Mutations in a minibinder against a DUF2190 family protein

The starting design is a 93-residue minibinder, modelled with its third and fourth helices resting against strands and loops of the target, a DUF2190 family protein from Pseudomonadota. All structures and outcomes here are computed predictions, unconfirmed by experiment.

Target sequence: MKNYLQKGESVTIVAPHAVASGGMVVSGLLAGVAGHDAEQGTPVEAHLQGCYALAKISAQAWTVGQPIYVNATSRLVTNVPVAGAILIGVSIEAAANPSPTGAVRLNGAIPAAAAT

Starting binder sequence: SRRLYNLVARVVDRVVSKYEGESPEEAAKKIAKGIAKELGVSKKSRVYYGVVEVMQIAAYKNLSWDEIKEALRNTVVDLLEMEGMVEAVLKNQ

Predicted complex (target, then binder):
Amino acid sequence: MKNYLQKGESVTIVAPHAVASGGMVVSGLLAGVAGHDAEQGTPVEAHLQGCYALAKISAQAWTVGQPIYVNATSRLVTNVPVAGAILIGVSIEAAANPSPTGAVRLNGAIPAAAAT
Amino acid sequence: SRRLYNLVARVVDRVVSKYEGESPEEAAKKIAKGIAKELGVSKKSRVYYGVVEVMQIAAYKNLSWDEIKEALRNTVVDLLEMEGMVEAVLKNQ
């Protein structure tokens, strides 16, 4: 197959912002977990599928199975669909209010539009 | 750290008190600007935008102003730690 590029579980993009390994990379509707440190303007491997402990809006309790969003500005995950938020997956564990991280299964899909 | 939390709490409480007469939506950018200025961080920082986002969540969930202050304190501390800005902010007092 001459047009096959890769599996698509991860993709390499130009980093739209500086990111540490394990941090969220958000570019338009593409959201993933950085596989390594990258400066803005350099290539970064963004993991689009899998389960990750991600930095979340702290003052927010989670239950299993909630929709999880990220906003490109803060790059924190939340279960509240405020304007500009991108649906990225679901929670796989409960999380306390407050708590610094939450467990998310990334859906690997791109939503039709950002939340309103 | 308690030193960072106490500093952030004082800044958050002081700035928020100026805008409790407005709705969270109307006050969001004003509060974010005030907190960023008092901490000595950029209005283009994740701290600024994190504050705006907390205010949007507060509006969505109809949080009280006491709940908003607690949410802001925690989020600002977390973002300062993630951005490696703790020492710079503590020295700015």

Along binder helix 3, R46 hydrogen-bonds to the backbone of target S74 and lies against target R75, despite their shared positive charge. Y49 touches target T73, while E53 meets target I57 and hydrogen-bonds to target S74. Further along, binder Q56, I57, Y60 and K61 cover a hydrophobic patch formed by target I57, V80, P81 and V82. From helix 4, L79 and M82 reach target L76, and M82 also meets target A55.

Each variant is made from the best design so far, called the template, and is compared with it.

What happens when L63→Y places an aromatic side chain in a binder loop?

Result: Predicted affinity is essentially unchanged. Leucine has no steady contact with the target, whereas tyrosine hydrogen-bonds to the backbone of target A59. Meanwhile, binder I57 loses touch with target V82, which may offset the gain. The template keeps L63.

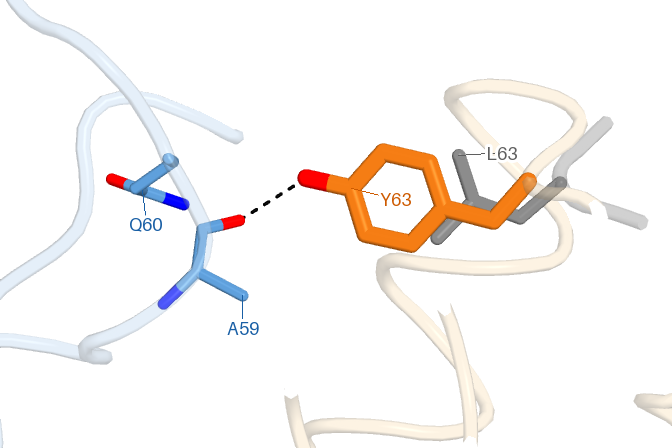
L63→Y near target A59 and Q60, with the old side chain in gray, the new one in orange and target residues in blue. Dashes in these pictures mark polar contacts in a single prediction; some don't hold up in repeat predictions, and the text doesn't count them.

How does R46→E, a charge reversal in helix 3, fare?

Result: Predicted affinity is far lower, so R46 stays. Glutamate might seem a natural partner for target R75, yet the variant has no reliable placement on the target. Arginine's backbone hydrogen bond and long packing surface may matter more than the repulsion between like charges.

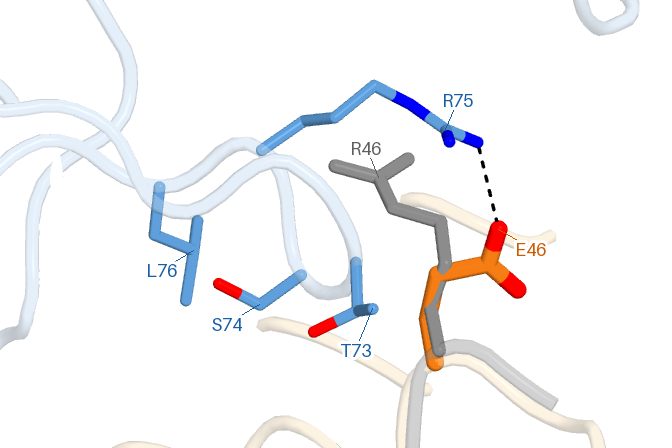
R46→E beside target T73, S74, R75 and L76.

What comes of pairing R46→Q with I57→F in helix 3?

Result: The variant is a much poorer predicted binder and is set aside. Its binding position is uncertain. Glutamine may fail to replace arginine against target S74 and R75, or phenylalanine may crowd target I57, V80 and V82, but the effects cannot be separated.

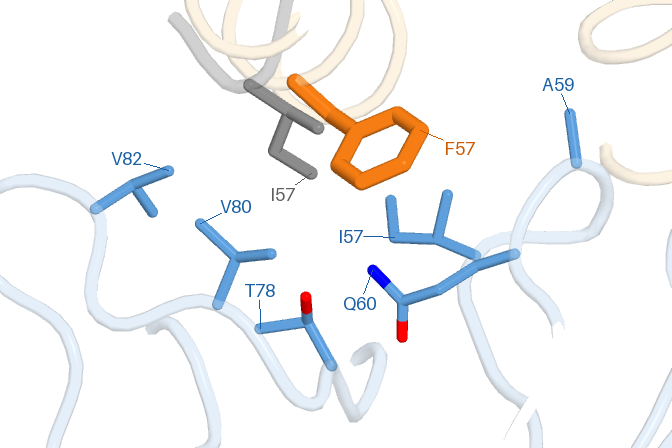
Binder I57→F among target I57, A59, Q60, T78, V80 and V82.

What does the binder mutation I57→L do by itself?

Result: Predicted affinity decreases sharply, and leucine is not adopted. Isoleucine nestles against target I57, V80 and V82, whereas the variant has no dependable bound arrangement. The two side chains are equal in size and both hydrophobic, so the patch appears sensitive to where the side chain branches.

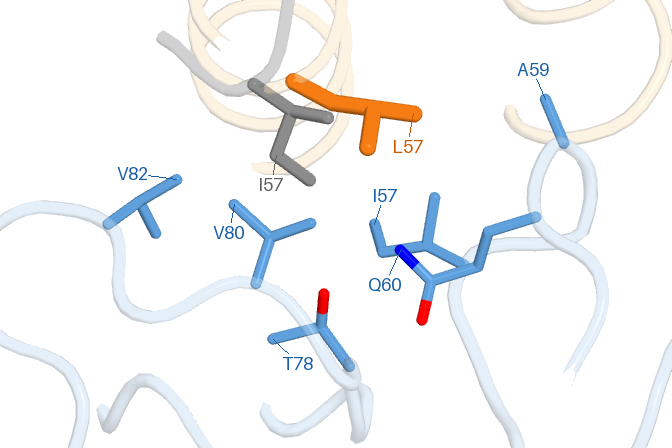
Binder I57→L with target I57, A59, Q60, T78, V80 and V82.

How does I57→V at the same binder position compare?

Result: The variant scores above the template and replaces it. Valine, which branches at the same carbon as isoleucine, stays against target I57 and V80 but gives up V82. Elsewhere, binder A71 now meets target A59, and binder N74 hydrogen-bonds to target S58. The shorter side chain may let helix 4 settle closer to that loop.

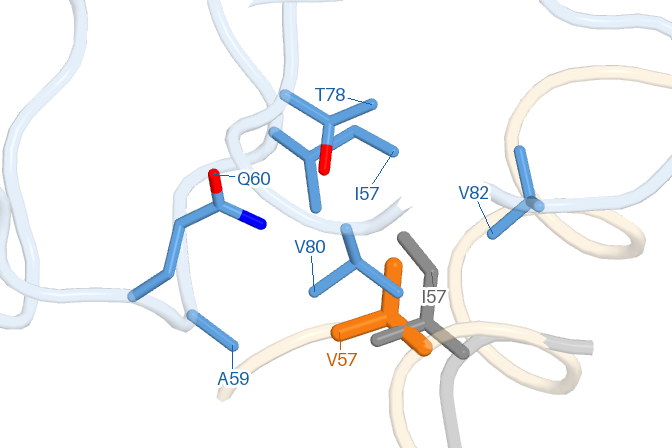
Binder I57→V facing target I57, A59, Q60, T78, V80 and V82.

With V57 in the template, what is the effect of L63→Y?

Result: The variant scores about level with the template, which retains L63. Leucine only grazes target A59, while tyrosine rests on it and hydrogen-bonds to its backbone. Binder T75 gains a hydrogen bond to the backbone of target S58 as binder N74 loses its bond to that serine, so gains and losses may balance.

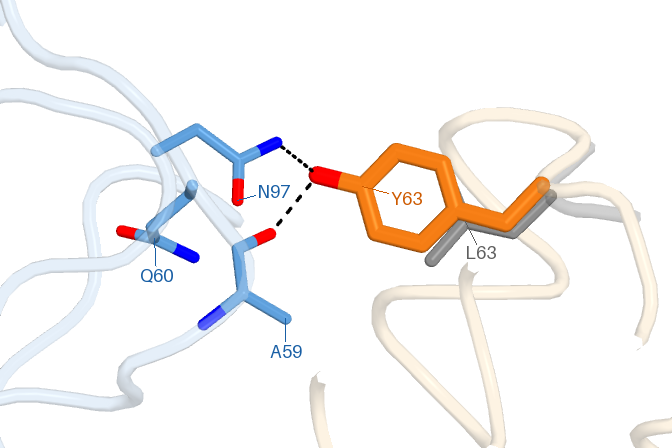
L63→Y alongside target A59, Q60 and N97.

What follows when K61→I swaps a charged residue in helix 3 for a hydrophobic one?

Result: The mutation is predicted to diminish binding, and K61 remains. Lysine lies against target V80, but isoleucine merely brushes V80 and target A59. Lysine has a long hydrocarbon stem beneath its charge, which probably gives it a reach that isoleucine lacks.

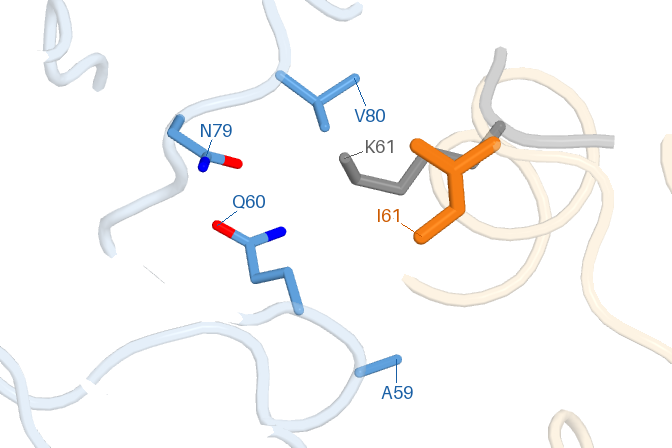
K61→I near target A59, Q60, N79 and V80.

How does the design respond to R46→H together with E53→P?

Result: It scores far below the template, and neither mutation is kept. In the template, R46 engages target S74 and R75, while E53 now touches target N71 and hydrogen-bonds to target T73 and S74. The variant cannot be placed with confidence. Proline lacks a hydrogen-bonding side chain and tends to disrupt helices, though the shorter histidine could also contribute.

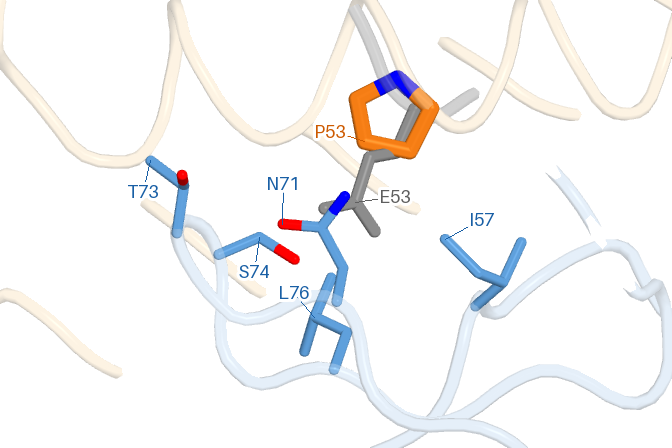
E53→P with target I57, N71, T73, S74 and L76.

What is the outcome of Y49→F combined with E53→V?

Result: Predicted affinity is much lower, and the template stands. No trustworthy complex emerges. Phenylalanine keeps the ring that meets target T73 but drops the hydroxyl, and valine cannot make glutamate's hydrogen bonds to target T73 and S74. Losing polar groups beside this polar loop is a plausible cause, although neither mutation is tested alone.

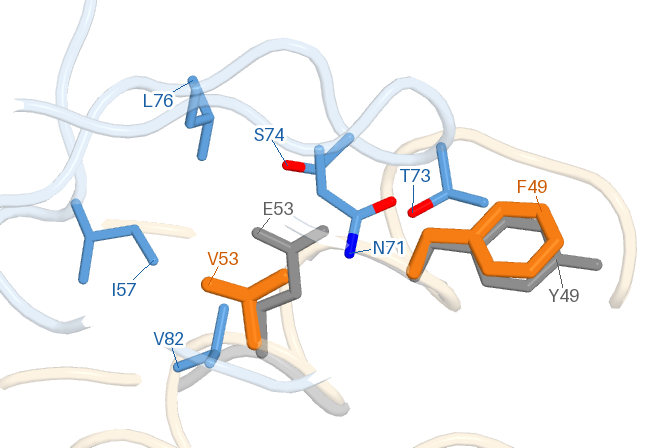
E53→V and Y49→F, laid onto the earlier design's pose, near target I57, N71, T73, S74, L76 and V82.

What happens when E53→D shortens the side chain while keeping its charge?

Result: Predicted affinity decreases, so E53 stays. Aspartate still touches target N71 and hydrogen-bonds to target S74, but trades the bond to target T73 for one to N71. Binder Y49 gains contact with target S74, while binder N74 loses its bond to target S58. The shorter reach may shift the binder at the expense of helix 4.

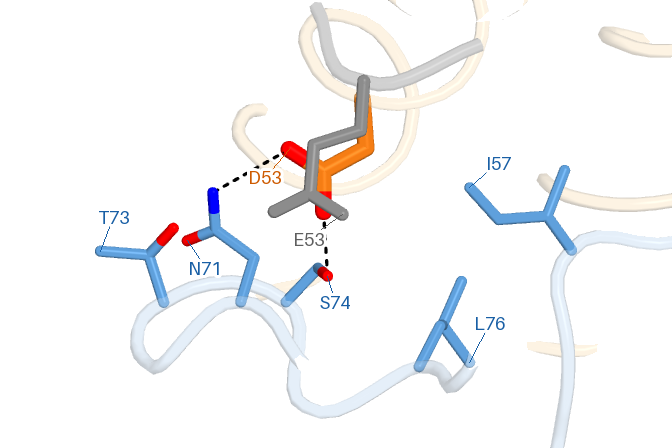
E53→D beside target I57, N71, T73, S74 and L76.

How does N74→S in binder helix 4 compare with the template?

Result: The variant is a poorer predicted binder and is dropped. Asparagine and serine both hydrogen-bond to target S58, so the contacts do not explain the difference.

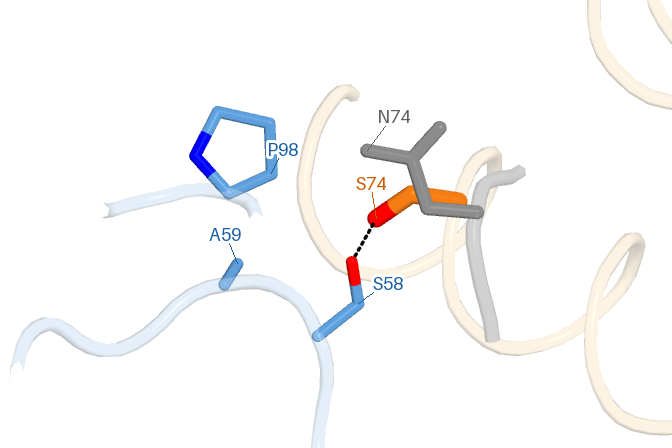
Binder N74→S near target S58, A59 and P98.

What does K61→T do in helix 3?

Result: Predicted affinity is lower, and the template keeps lysine. Threonine makes only glancing contact with target V80, where lysine packs properly. As with isoleucine at this position, a shorter, branched side chain seems unable to span the gap.

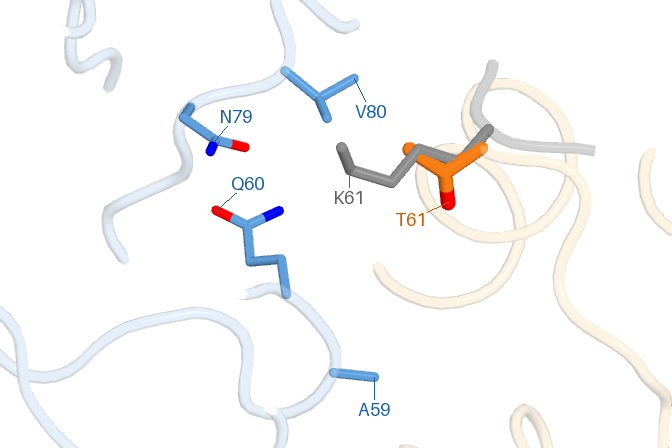
K61→T with target A59, Q60, N79 and V80.

What comes of V57→A in helix 3 alongside D78→R in helix 4?

Result: The pair is predicted to diminish binding greatly and is discarded. Alanine still touches target V80 but loses valine's contact with target I57. Aspartate only skims target P100, whereas arginine lies against target A55 and P100 and hydrogen-bonds to the P100 backbone. Lost hydrophobic packing may outweigh these additions, though arginine could carry a cost of its own.

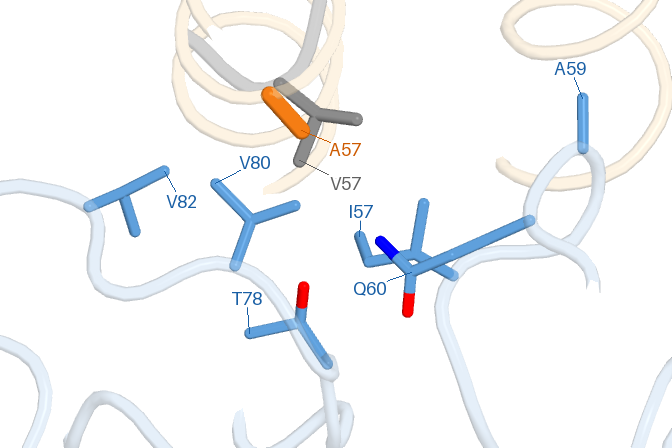
Binder V57→A among target I57, A59, Q60, T78, V80 and V82.

How does a variant with both Y60→V and L63→V fare?

Result: It scores far below the template and is not carried forward. Y60 spans target V80 and P81, but valine reaches only V80. Position 63 loses its faint contact with target A59, while binder N74 gains packing against target S58. Aromatic rings sit well on proline, so losing Y60 is a likely cause, though it is not isolated here.

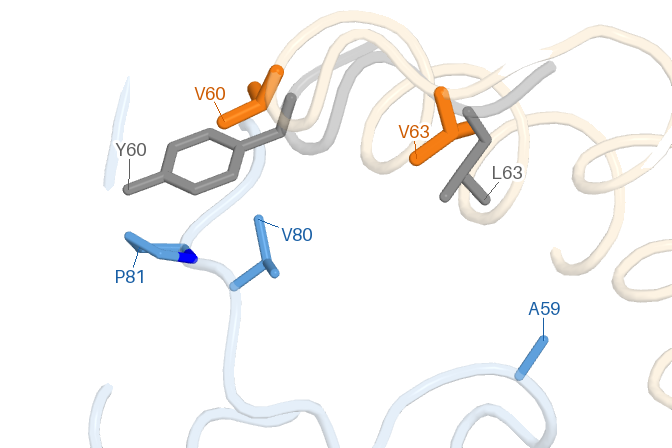
Y60→V and L63→V near target A59, V80 and P81.

What is the effect of L79→Y in helix 4?

Result: Predicted affinity decreases steeply, so L79 is retained. Leucine makes a hydrophobic contact with target L76, and with tyrosine the binder's placement becomes uncertain. The larger, more rigid ring may not fit against this strand.

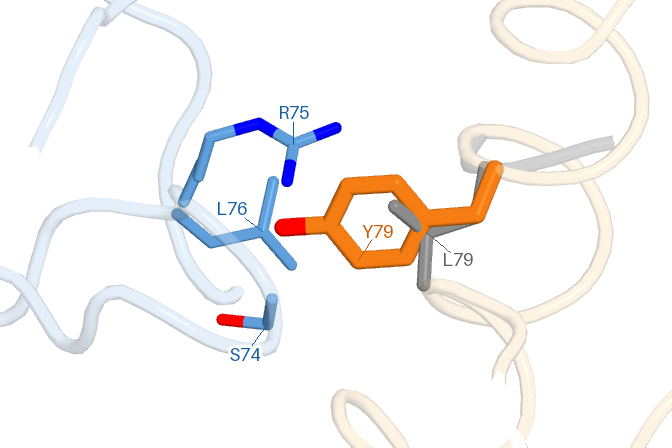
L79→Y, laid onto the earlier design's pose, beside target S74, R75 and L76.

What happens when the binder takes E53→Q and N74→Y together?

Result: Predicted affinity increases, and this variant becomes the template. Glutamine keeps the contact with target N71 and the hydrogen bond to target S74. It gives up the bond to target T73, but lies against target I57 and L76 and hydrogen-bonds to the L76 backbone, plausibly because its amide can donate a hydrogen bond where glutamate cannot.

Tyrosine exchanges asparagine's bond to target S58 for contact with target P98, and binder T75 now bonds to the S58 backbone. Binder Y49 also reaches target S74 and binder Y60 reaches target V82, while binder A71 leaves target A59. The gain cannot be assigned to either mutation alone.

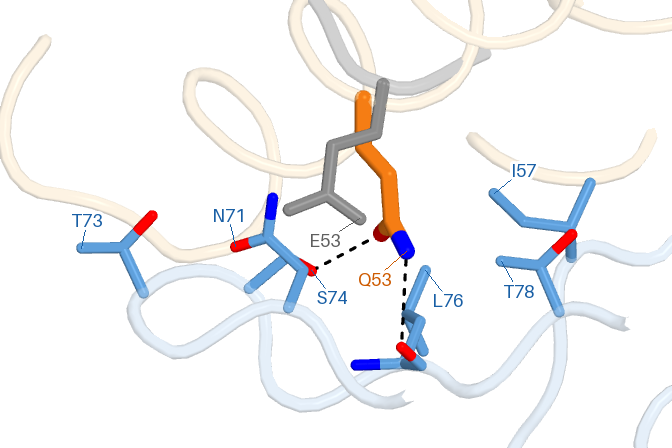
E53→Q among target I57, N71, T73, S74, L76 and T78.

With Q53 and Y74 in place, what does V57→I, a return to the starting residue, do?

Result: The mutation is predicted to boost binding and is kept. In this template valine touches only target V80, whereas isoleucine reaches target I57, T78 and V80. Binder Q53 no longer rests on target L76, nor binder V54 on target I57. The earlier preference for valine is reversed, which suggests that the mutations at 53 and 74 alter the space available here.

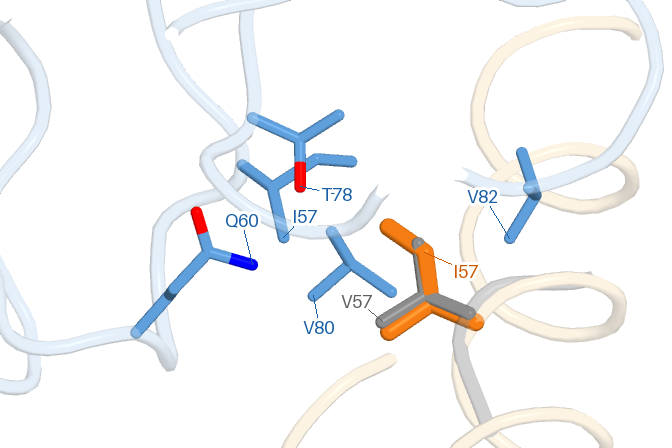
Binder V57→I with target I57, Q60, T78, V80 and V82.

This last variant is the best overall, a far better predicted binder than the starting design, with a confidently modelled interface. Because position 57 has returned to isoleucine, it differs from the start only by E53→Q and N74→Y.

Final binder sequence: SRRLYNLVARVVDRVVSKYEGESPEEAAKKIAKGIAKELGVSKKSRVYYGVVQVMQIAAYKNLSWDEIKEALRYTVVDLLEMEGMVEAVLKNQ

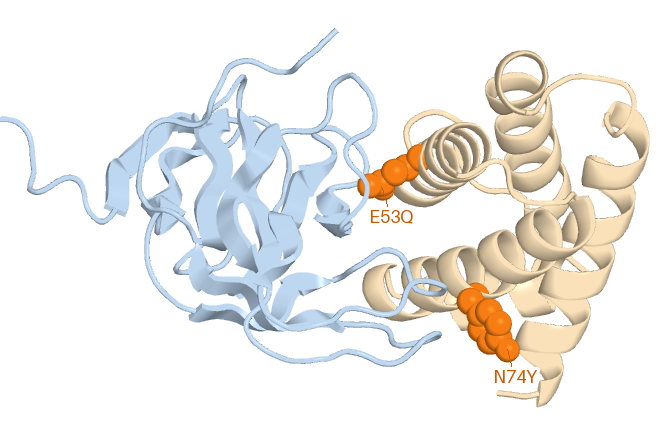
The whole final complex, with the target in pale blue, the binder in pale orange and the side chains changed by E53→Q and N74→Y as orange spheres.

The predictions favor a binder that covers the target's hydrophobic patch closely while hydrogen-bonding to the nearby polar loops. Against target I57 and V80, binder position 57 suits isoleucine or valine, depending on the rest of the interface. An aromatic Y60 over target P81, a long K61 against target V80 and L79 against target L76 extend the packing. Around target S74, the favored binder residues are R46 and Q53, with Y49 alongside. Q53 is favored in combination with binder Y74, whose ring lies on target P98, while binder T75 and D78 hydrogen-bond to target S58.

The predictions argue against reversing the charge at binder position 46, or placing aspartate at 53, leucine at 57, shorter branched residues at 61, serine at 74 or tyrosine at 79. Evidence from paired mutations, which is less certain, also disfavors proline or valine at 53, alanine or phenylalanine at 57, and loss of the ring at 60. Tyrosine at 63 adds a hydrogen bond without raising predicted affinity, so a new contact is best judged together with what changes elsewhere.